How do you hold on to a surface that mixes positive charge, small polar groups and hydrophobic patches? That is the problem posed by this site on an OST-HTH/LOTUS domain-containing protein from Frankiaceae, where arginines and lysines lie among serines, glycines and leucines. A binder has to cover the nonpolar parts while compensating the polar groups for the water they lose.

Here is the target: MPSPDADTPQVAVAAPPKKRKKAKTTPVAPPTRATTAELRADTALVSRLREAVMANVGPDGWTHLSAVGSAIRKHPAVVLKTYGYSRLKDLMVATDLFELQRNGSGTSGPVHARVK

And here is our starting design, a helical minibinder of 90 residues: MSKKEEKKIVKALADLFNDYADNQAARGPGEDIKKLIEKYKKRLGKIVDKNKENAKKLRKIFEKLYGSLPKETRKDLKEVKEEFEKRIKK

All the structures and binding outcomes that follow are computational estimates, and none has been measured.

## Step 1: N18F

We begin in the binder's first helix, where Asn18 rests against target Val111 and hydrogen-bonds to its backbone. With phenylalanine here, predicted binding is greatly reduced, and no reliable bound arrangement emerges. The ring cannot make that hydrogen bond and may be too bulky.

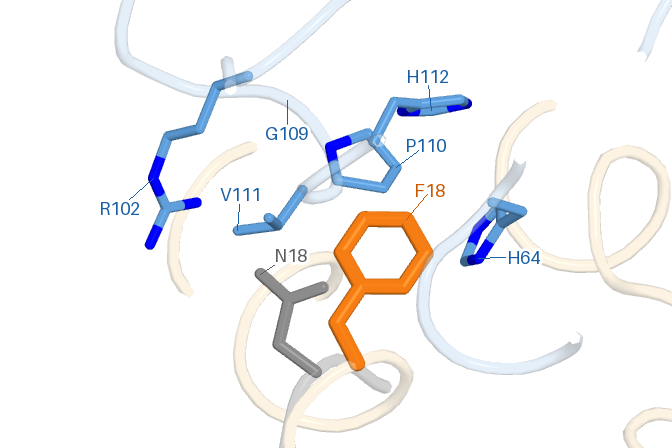
N18F is overlaid on the earlier pose near target Pro110 and Val111, with the old side chain gray, the new one orange and target residues blue. In every panel, a dashed line is a polar contact in that particular model; the text counts only contacts that most of the models share.

## Step 2: D22F/T73F

Binder Asp22, in helix 1, touches target Arg87 and hydrogen-bonds to the Leu88 backbone. Binder Thr73, in helix 4, touches target Ser66 and hydrogen-bonds to Ser70. Make both phenylalanine, and the modelled interaction gets much weaker, leaving the binder's placement uncertain. Lost hydrogen bonds are a plausible cause, though we cannot separate the two replacements.

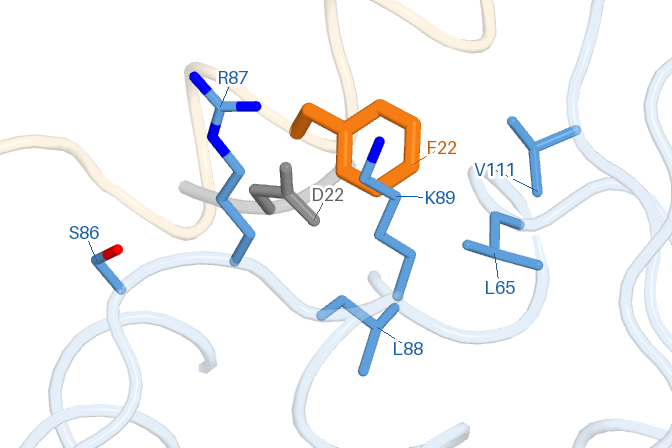
D22F is shown with target Arg87, Leu88 and Lys89.

## Step 3: A25L

Ala25, late in binder helix 1, sits against target Leu80 and Leu88 and shares a backbone hydrogen bond with Leu80. Leucine here is expected to hurt. We have no trustworthy complex to inspect, but a larger side chain could hold the backbones apart.

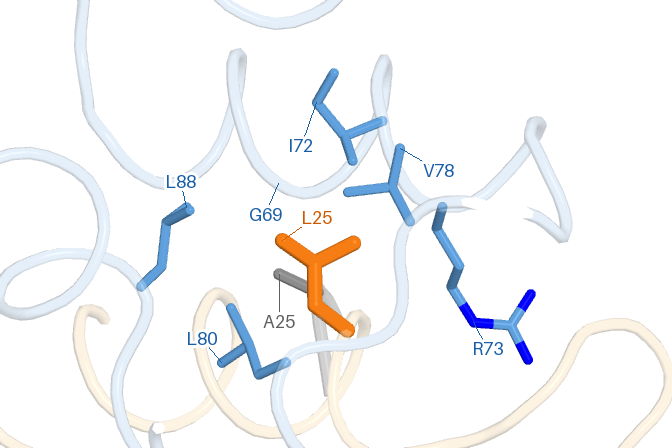
A25L appears among target Ile72, Leu80 and Leu88.

## Step 4: I33W/L69Y

Ile33, in binder helix 2, grazes target Arg73, while Leu69, in a binder loop, leans on target His64. With both replaced, predicted binding is essentially unchanged. Trp33 finds no lasting partner, and Tyr69 meets target Ser66 and Pro110. Contacts come and go elsewhere, perhaps cancelling out. We keep the starting design as the parent sequence.

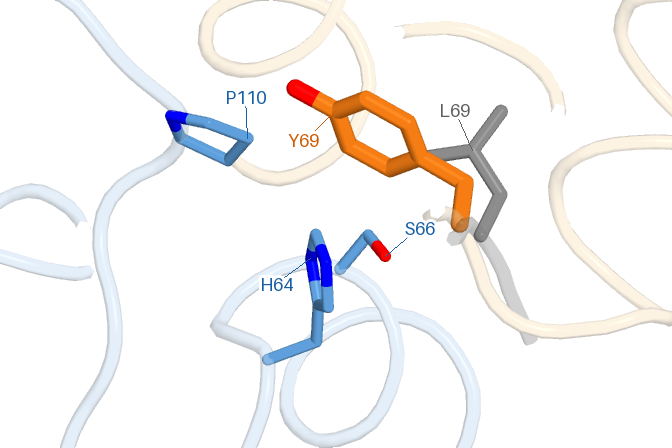
L69Y is drawn beside target His64, Ser66 and Pro110.

## Step 5: A14L/A21E

In binder helix 1, Ala14 lies against target Gly109 and Pro110, and Ala21 against target Leu65 and Ser66. This variant is expected to be a far weaker binder, and it cannot be placed with confidence. Either larger side chain might crowd a close approach.

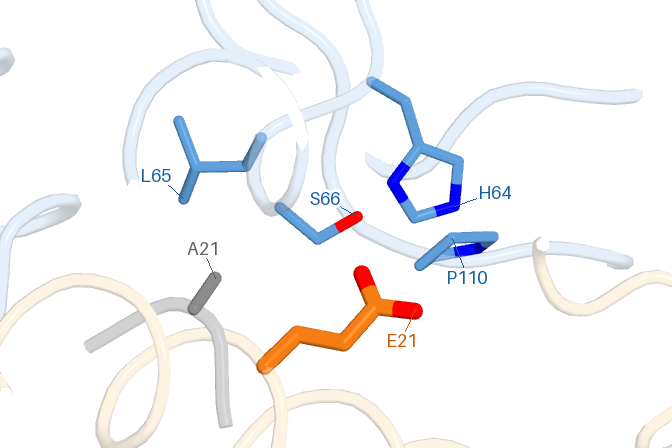
A21E is shown near target Leu65 and Ser66.

## Step 6: Q24E

Gln24, also in binder helix 1, touches target Gly69 and Arg73 and hydrogen-bonds to Ser70 and Arg73. Glutamate leaves the modelled interaction about as strong as before, so the parent sequence stays. Glu24 forms a salt bridge with Arg73, but the bond to Ser70 disappears, as does the backbone bond between binder Ala25 and target Leu80. Those losses may offset the new charge pair.

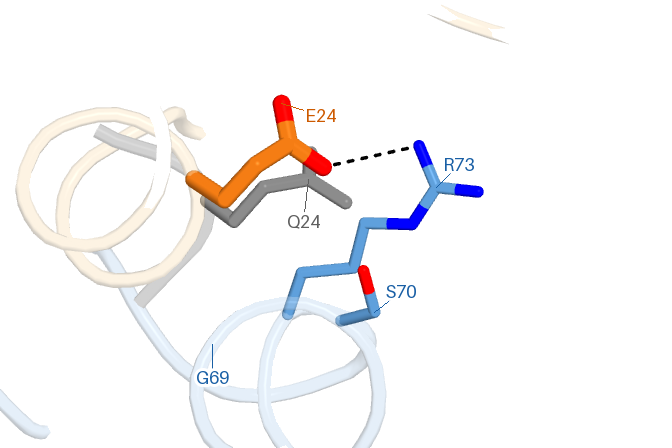
Q24E appears with target Gly69, Ser70 and Arg73.

## Step 7: I33F

We return to binder Ile33, which only brushes target Arg73. With phenylalanine, predicted binding is greatly improved, and this becomes the parent sequence. Yet Phe33 has no consistent contact with the target. Binder Lys11 gains contact with target Arg102, and binder Pro29 leaves target Pro76. These changes do not explain the gain, which might come from packing within the binder.

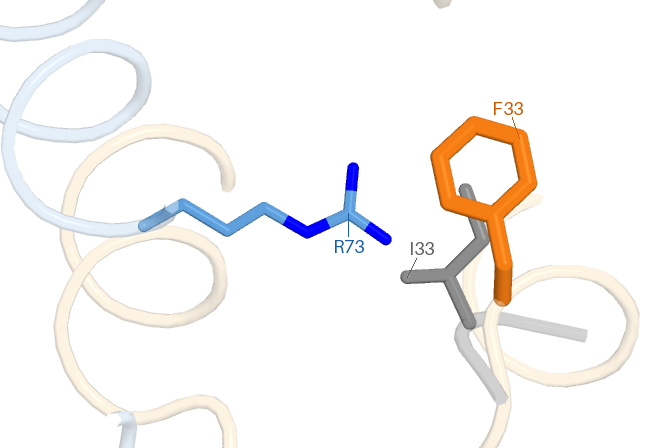
I33F is drawn with target Arg73.

## Step 8: L65A/L69I

The binder's own Leu65, in helix 3, rests on target Pro110, while its Leu69 now just skims target His64 and Ser66. This pair is far inferior by the score. Ile69 contacts His64, but Ala65 no longer reaches the target, and binder Lys11 loses target Arg102. Uncovering Pro110 may be costly, although neither replacement is tested alone.

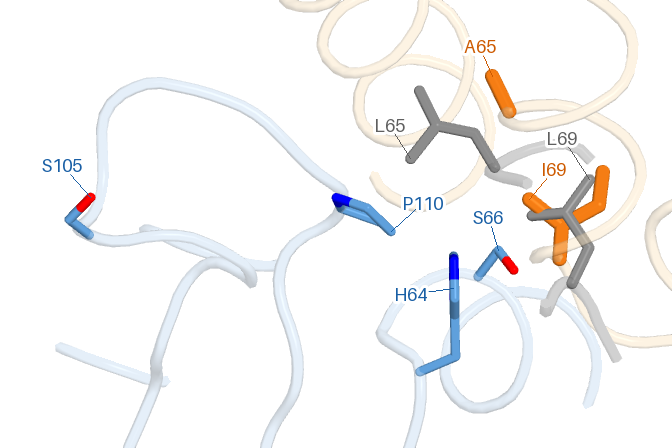
L65A/L69I is shown with target His64, Ser66 and Pro110.

## Step 9: L65Y

What if binder Leu65, against target Pro110, becomes tyrosine? The modelled interaction gets stronger, and we carry L65Y forward with I33F. Tyr65 keeps the proline contact and also reaches target Gly104, so the ring probably covers this loop more fully.

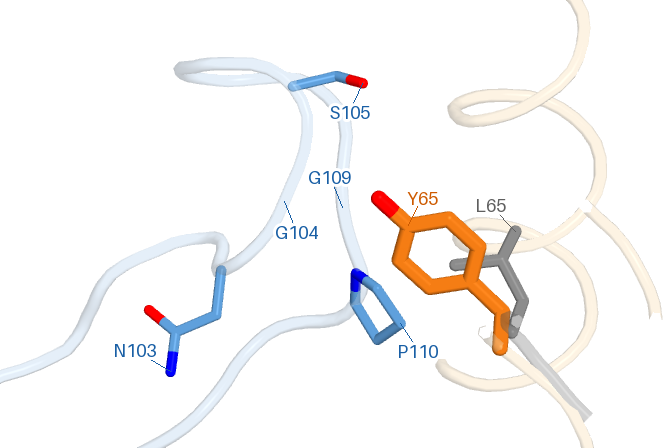
L65Y appears beside target Gly104 and Pro110.

## Step 10: V10M

Val10, early in binder helix 1, touches target Ser105 and Ser108 in that same loop. Methionine is expected to hurt considerably. It makes only glancing contact with Ser108, and binder Tyr65 loses target Gly104, although binder Asn18 gains target Pro110. Compact valine seems to fit this loop better than a long, flexible chain.

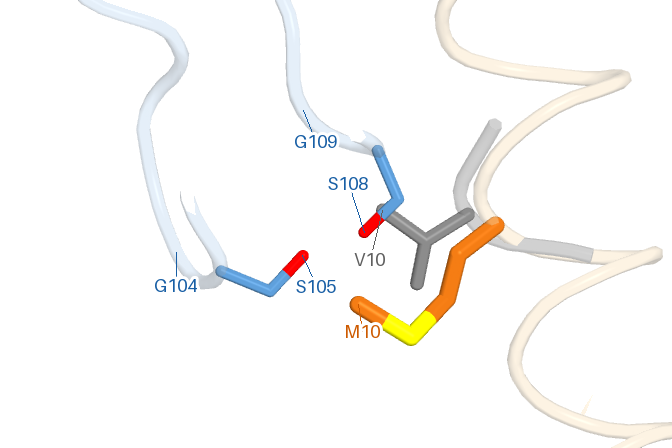
V10M is drawn near target Ser105 and Ser108.

## Step 11: Q24E

Now we try glutamate at binder position 24 with Phe33 and Tyr65 present. Here Gln24 touches target Gly69 and Arg73 and hydrogen-bonds to Ser70. Predicted binding is sharply reduced. Binder Glu24 and Asp76 both form salt bridges with Arg73, but binder Val10, Tyr65 and Thr73 lose interactions with target Ser105, Gly104 and Ser66, respectively. The same replacement was neutral earlier, so its cost apparently depends on the surrounding interface.

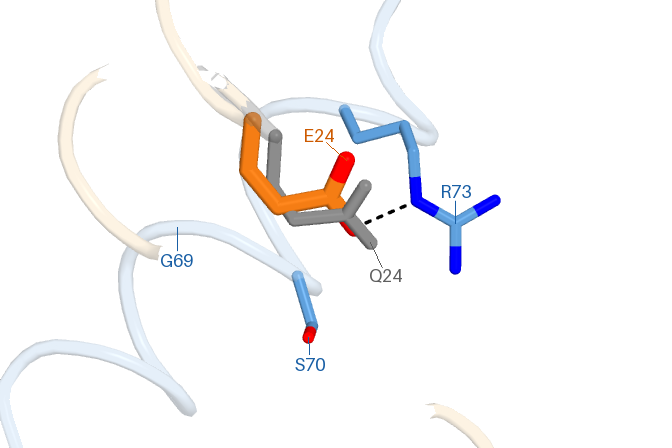
Q24E is shown in this parent sequence with target Gly69, Ser70 and Arg73.

## Step 12: N18D/G28W

Binder Asn18 still hydrogen-bonds to the target's Val111 backbone. Gly28, in the loop after binder helix 1, uses its own backbone to hydrogen-bond to target Arg73. Together, these replacements are expected to help, and both join the parent sequence.

Asp18 forms salt bridges with target Lys89 and Arg102, while Trp28 merely brushes Arg73. Binder Phe17 gains target His64 and Pro110, and binder Asp19 pairs with target Arg87, though losses include binder Asp15's bridge to Arg102. A short acid between two basic groups is an appealing explanation, but we cannot credit either replacement alone.

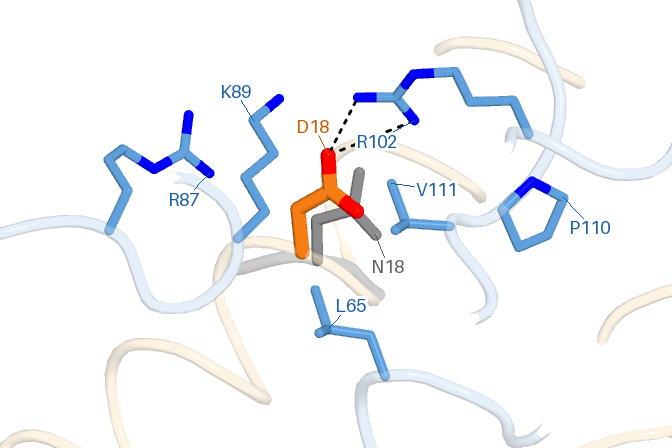
N18D appears with target Lys89, Arg102 and Val111.

## Step 13: A25G

Binder Ala25 now nestles among target Ile72, Leu80 and Leu88, with its backbone bond to Leu80 intact. Remove its methyl group, and the modelled interaction gets much weaker. Gly25 hardly reaches Leu80, and the binder shifts, gaining contacts at its Asp22 but losing some at Val10, Ala14 and Phe17. The methyl probably fills a small hollow, and glycine may also loosen the helix.

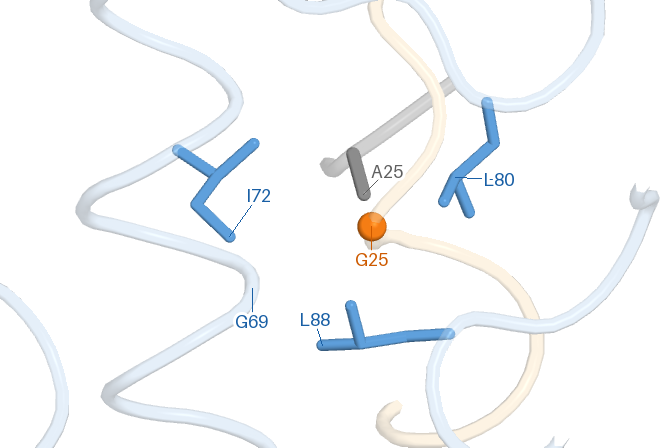
A25G is drawn among target Ile72, Leu80 and Leu88.

## Step 14: A21I

Binder Ala21 sits against target Leu65. The isoleucine variant is expected to be a much weaker binder, with no dependable docked arrangement. Limited room would explain this, and would also fit the earlier pair containing A21E.

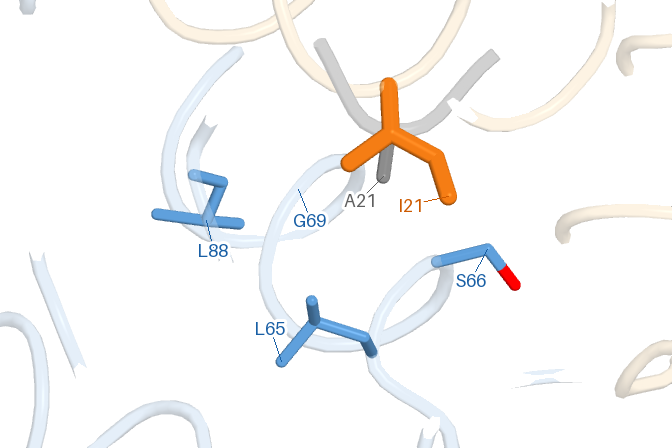
A21I is shown near target Leu65, Ser66 and Leu88.

## Step 15: Q24L

Binder Gln24 currently lies across target Gly69, Ser70 and Arg73. Leucine proves far inferior by the score. It touches the same residues, but binder Tyr20 loses its hydrogen bond to Ser70 and binder Asp19 its bridge to target Arg87, despite new contacts elsewhere. The neutral amide may suit these polar surroundings better, though the local contacts do not settle it.

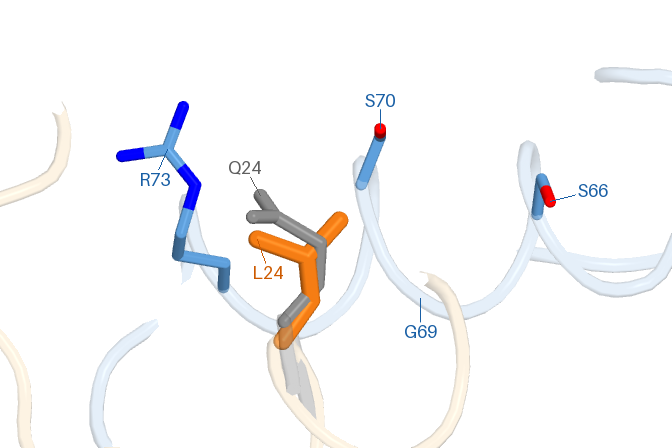
Q24L appears against target Gly69, Ser70 and Arg73.

## Step 16: Q24Y/A25M

Here we enlarge neighbouring binder residues: Gln24, over target Gly69, Ser70 and Arg73, and Ala25, among target Ile72, Leu80 and Leu88. Predicted binding is greatly reduced, and no convincing complex results. Crowding is plausible, as with A25L, but either replacement could be responsible.

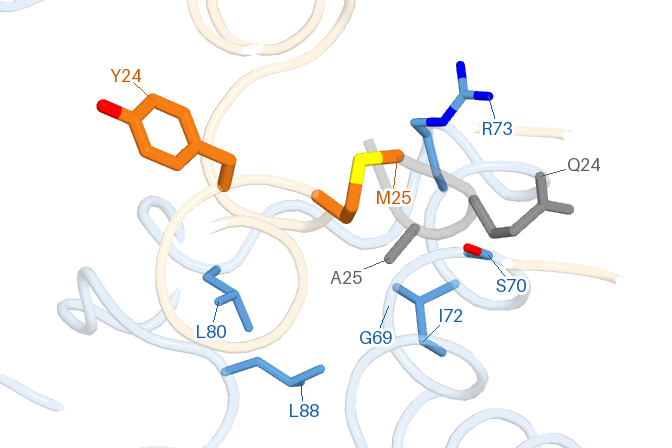
Q24Y/A25M is drawn with target Ser70, Ile72, Arg73, Leu80 and Leu88.

## What this target wants

The best design carries N18D/G28W/I33F/L65Y. It has a confidently modelled interface and is expected to be a much stronger binder than the start.

Its sequence is: MSKKEEKKIVKALADLFDDYADNQAARWPGEDFKKLIEKYKKRLGKIVDKNKENAKKLRKIFEKYYGSLPKETRKDLKEVKEEFEKRIKK

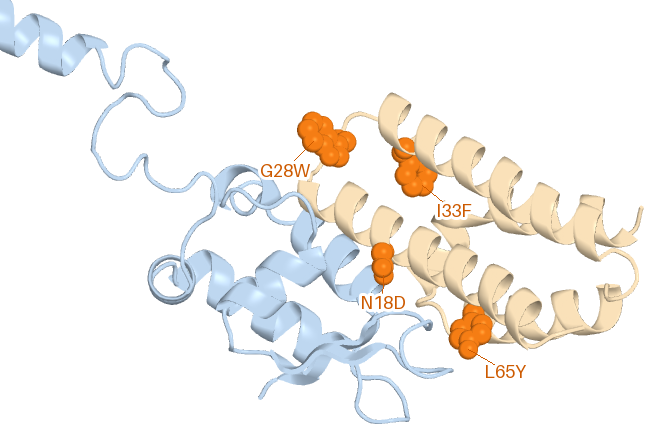
The final complex shows the target in pale blue and the binder in pale orange, with side chains that differ from the start as orange spheres.

The binder's first helix carries most of the interface. There the predictions favor compact valine at 10, alanine at 21 and 25, and neutral, polar glutamine at 24. They favor a design whose aspartates at 18, 19 and 22 face target Arg87, Lys89 and Arg102, although Asp18 is tested only alongside Trp28. Beyond that helix, they favor tyrosine at 65 over target Pro110, and phenylalanine at 33, whose benefit seems indirect. Binder Glu72 and Thr73 add polar contacts with target Lys74 and Ser66.

What should we avoid? The predictions argue against extra bulk at binder positions 10, 18, 21 and 25, against glycine at 25, and against trading Gln24 for leucine or glutamate, even when that trade offers a salt bridge.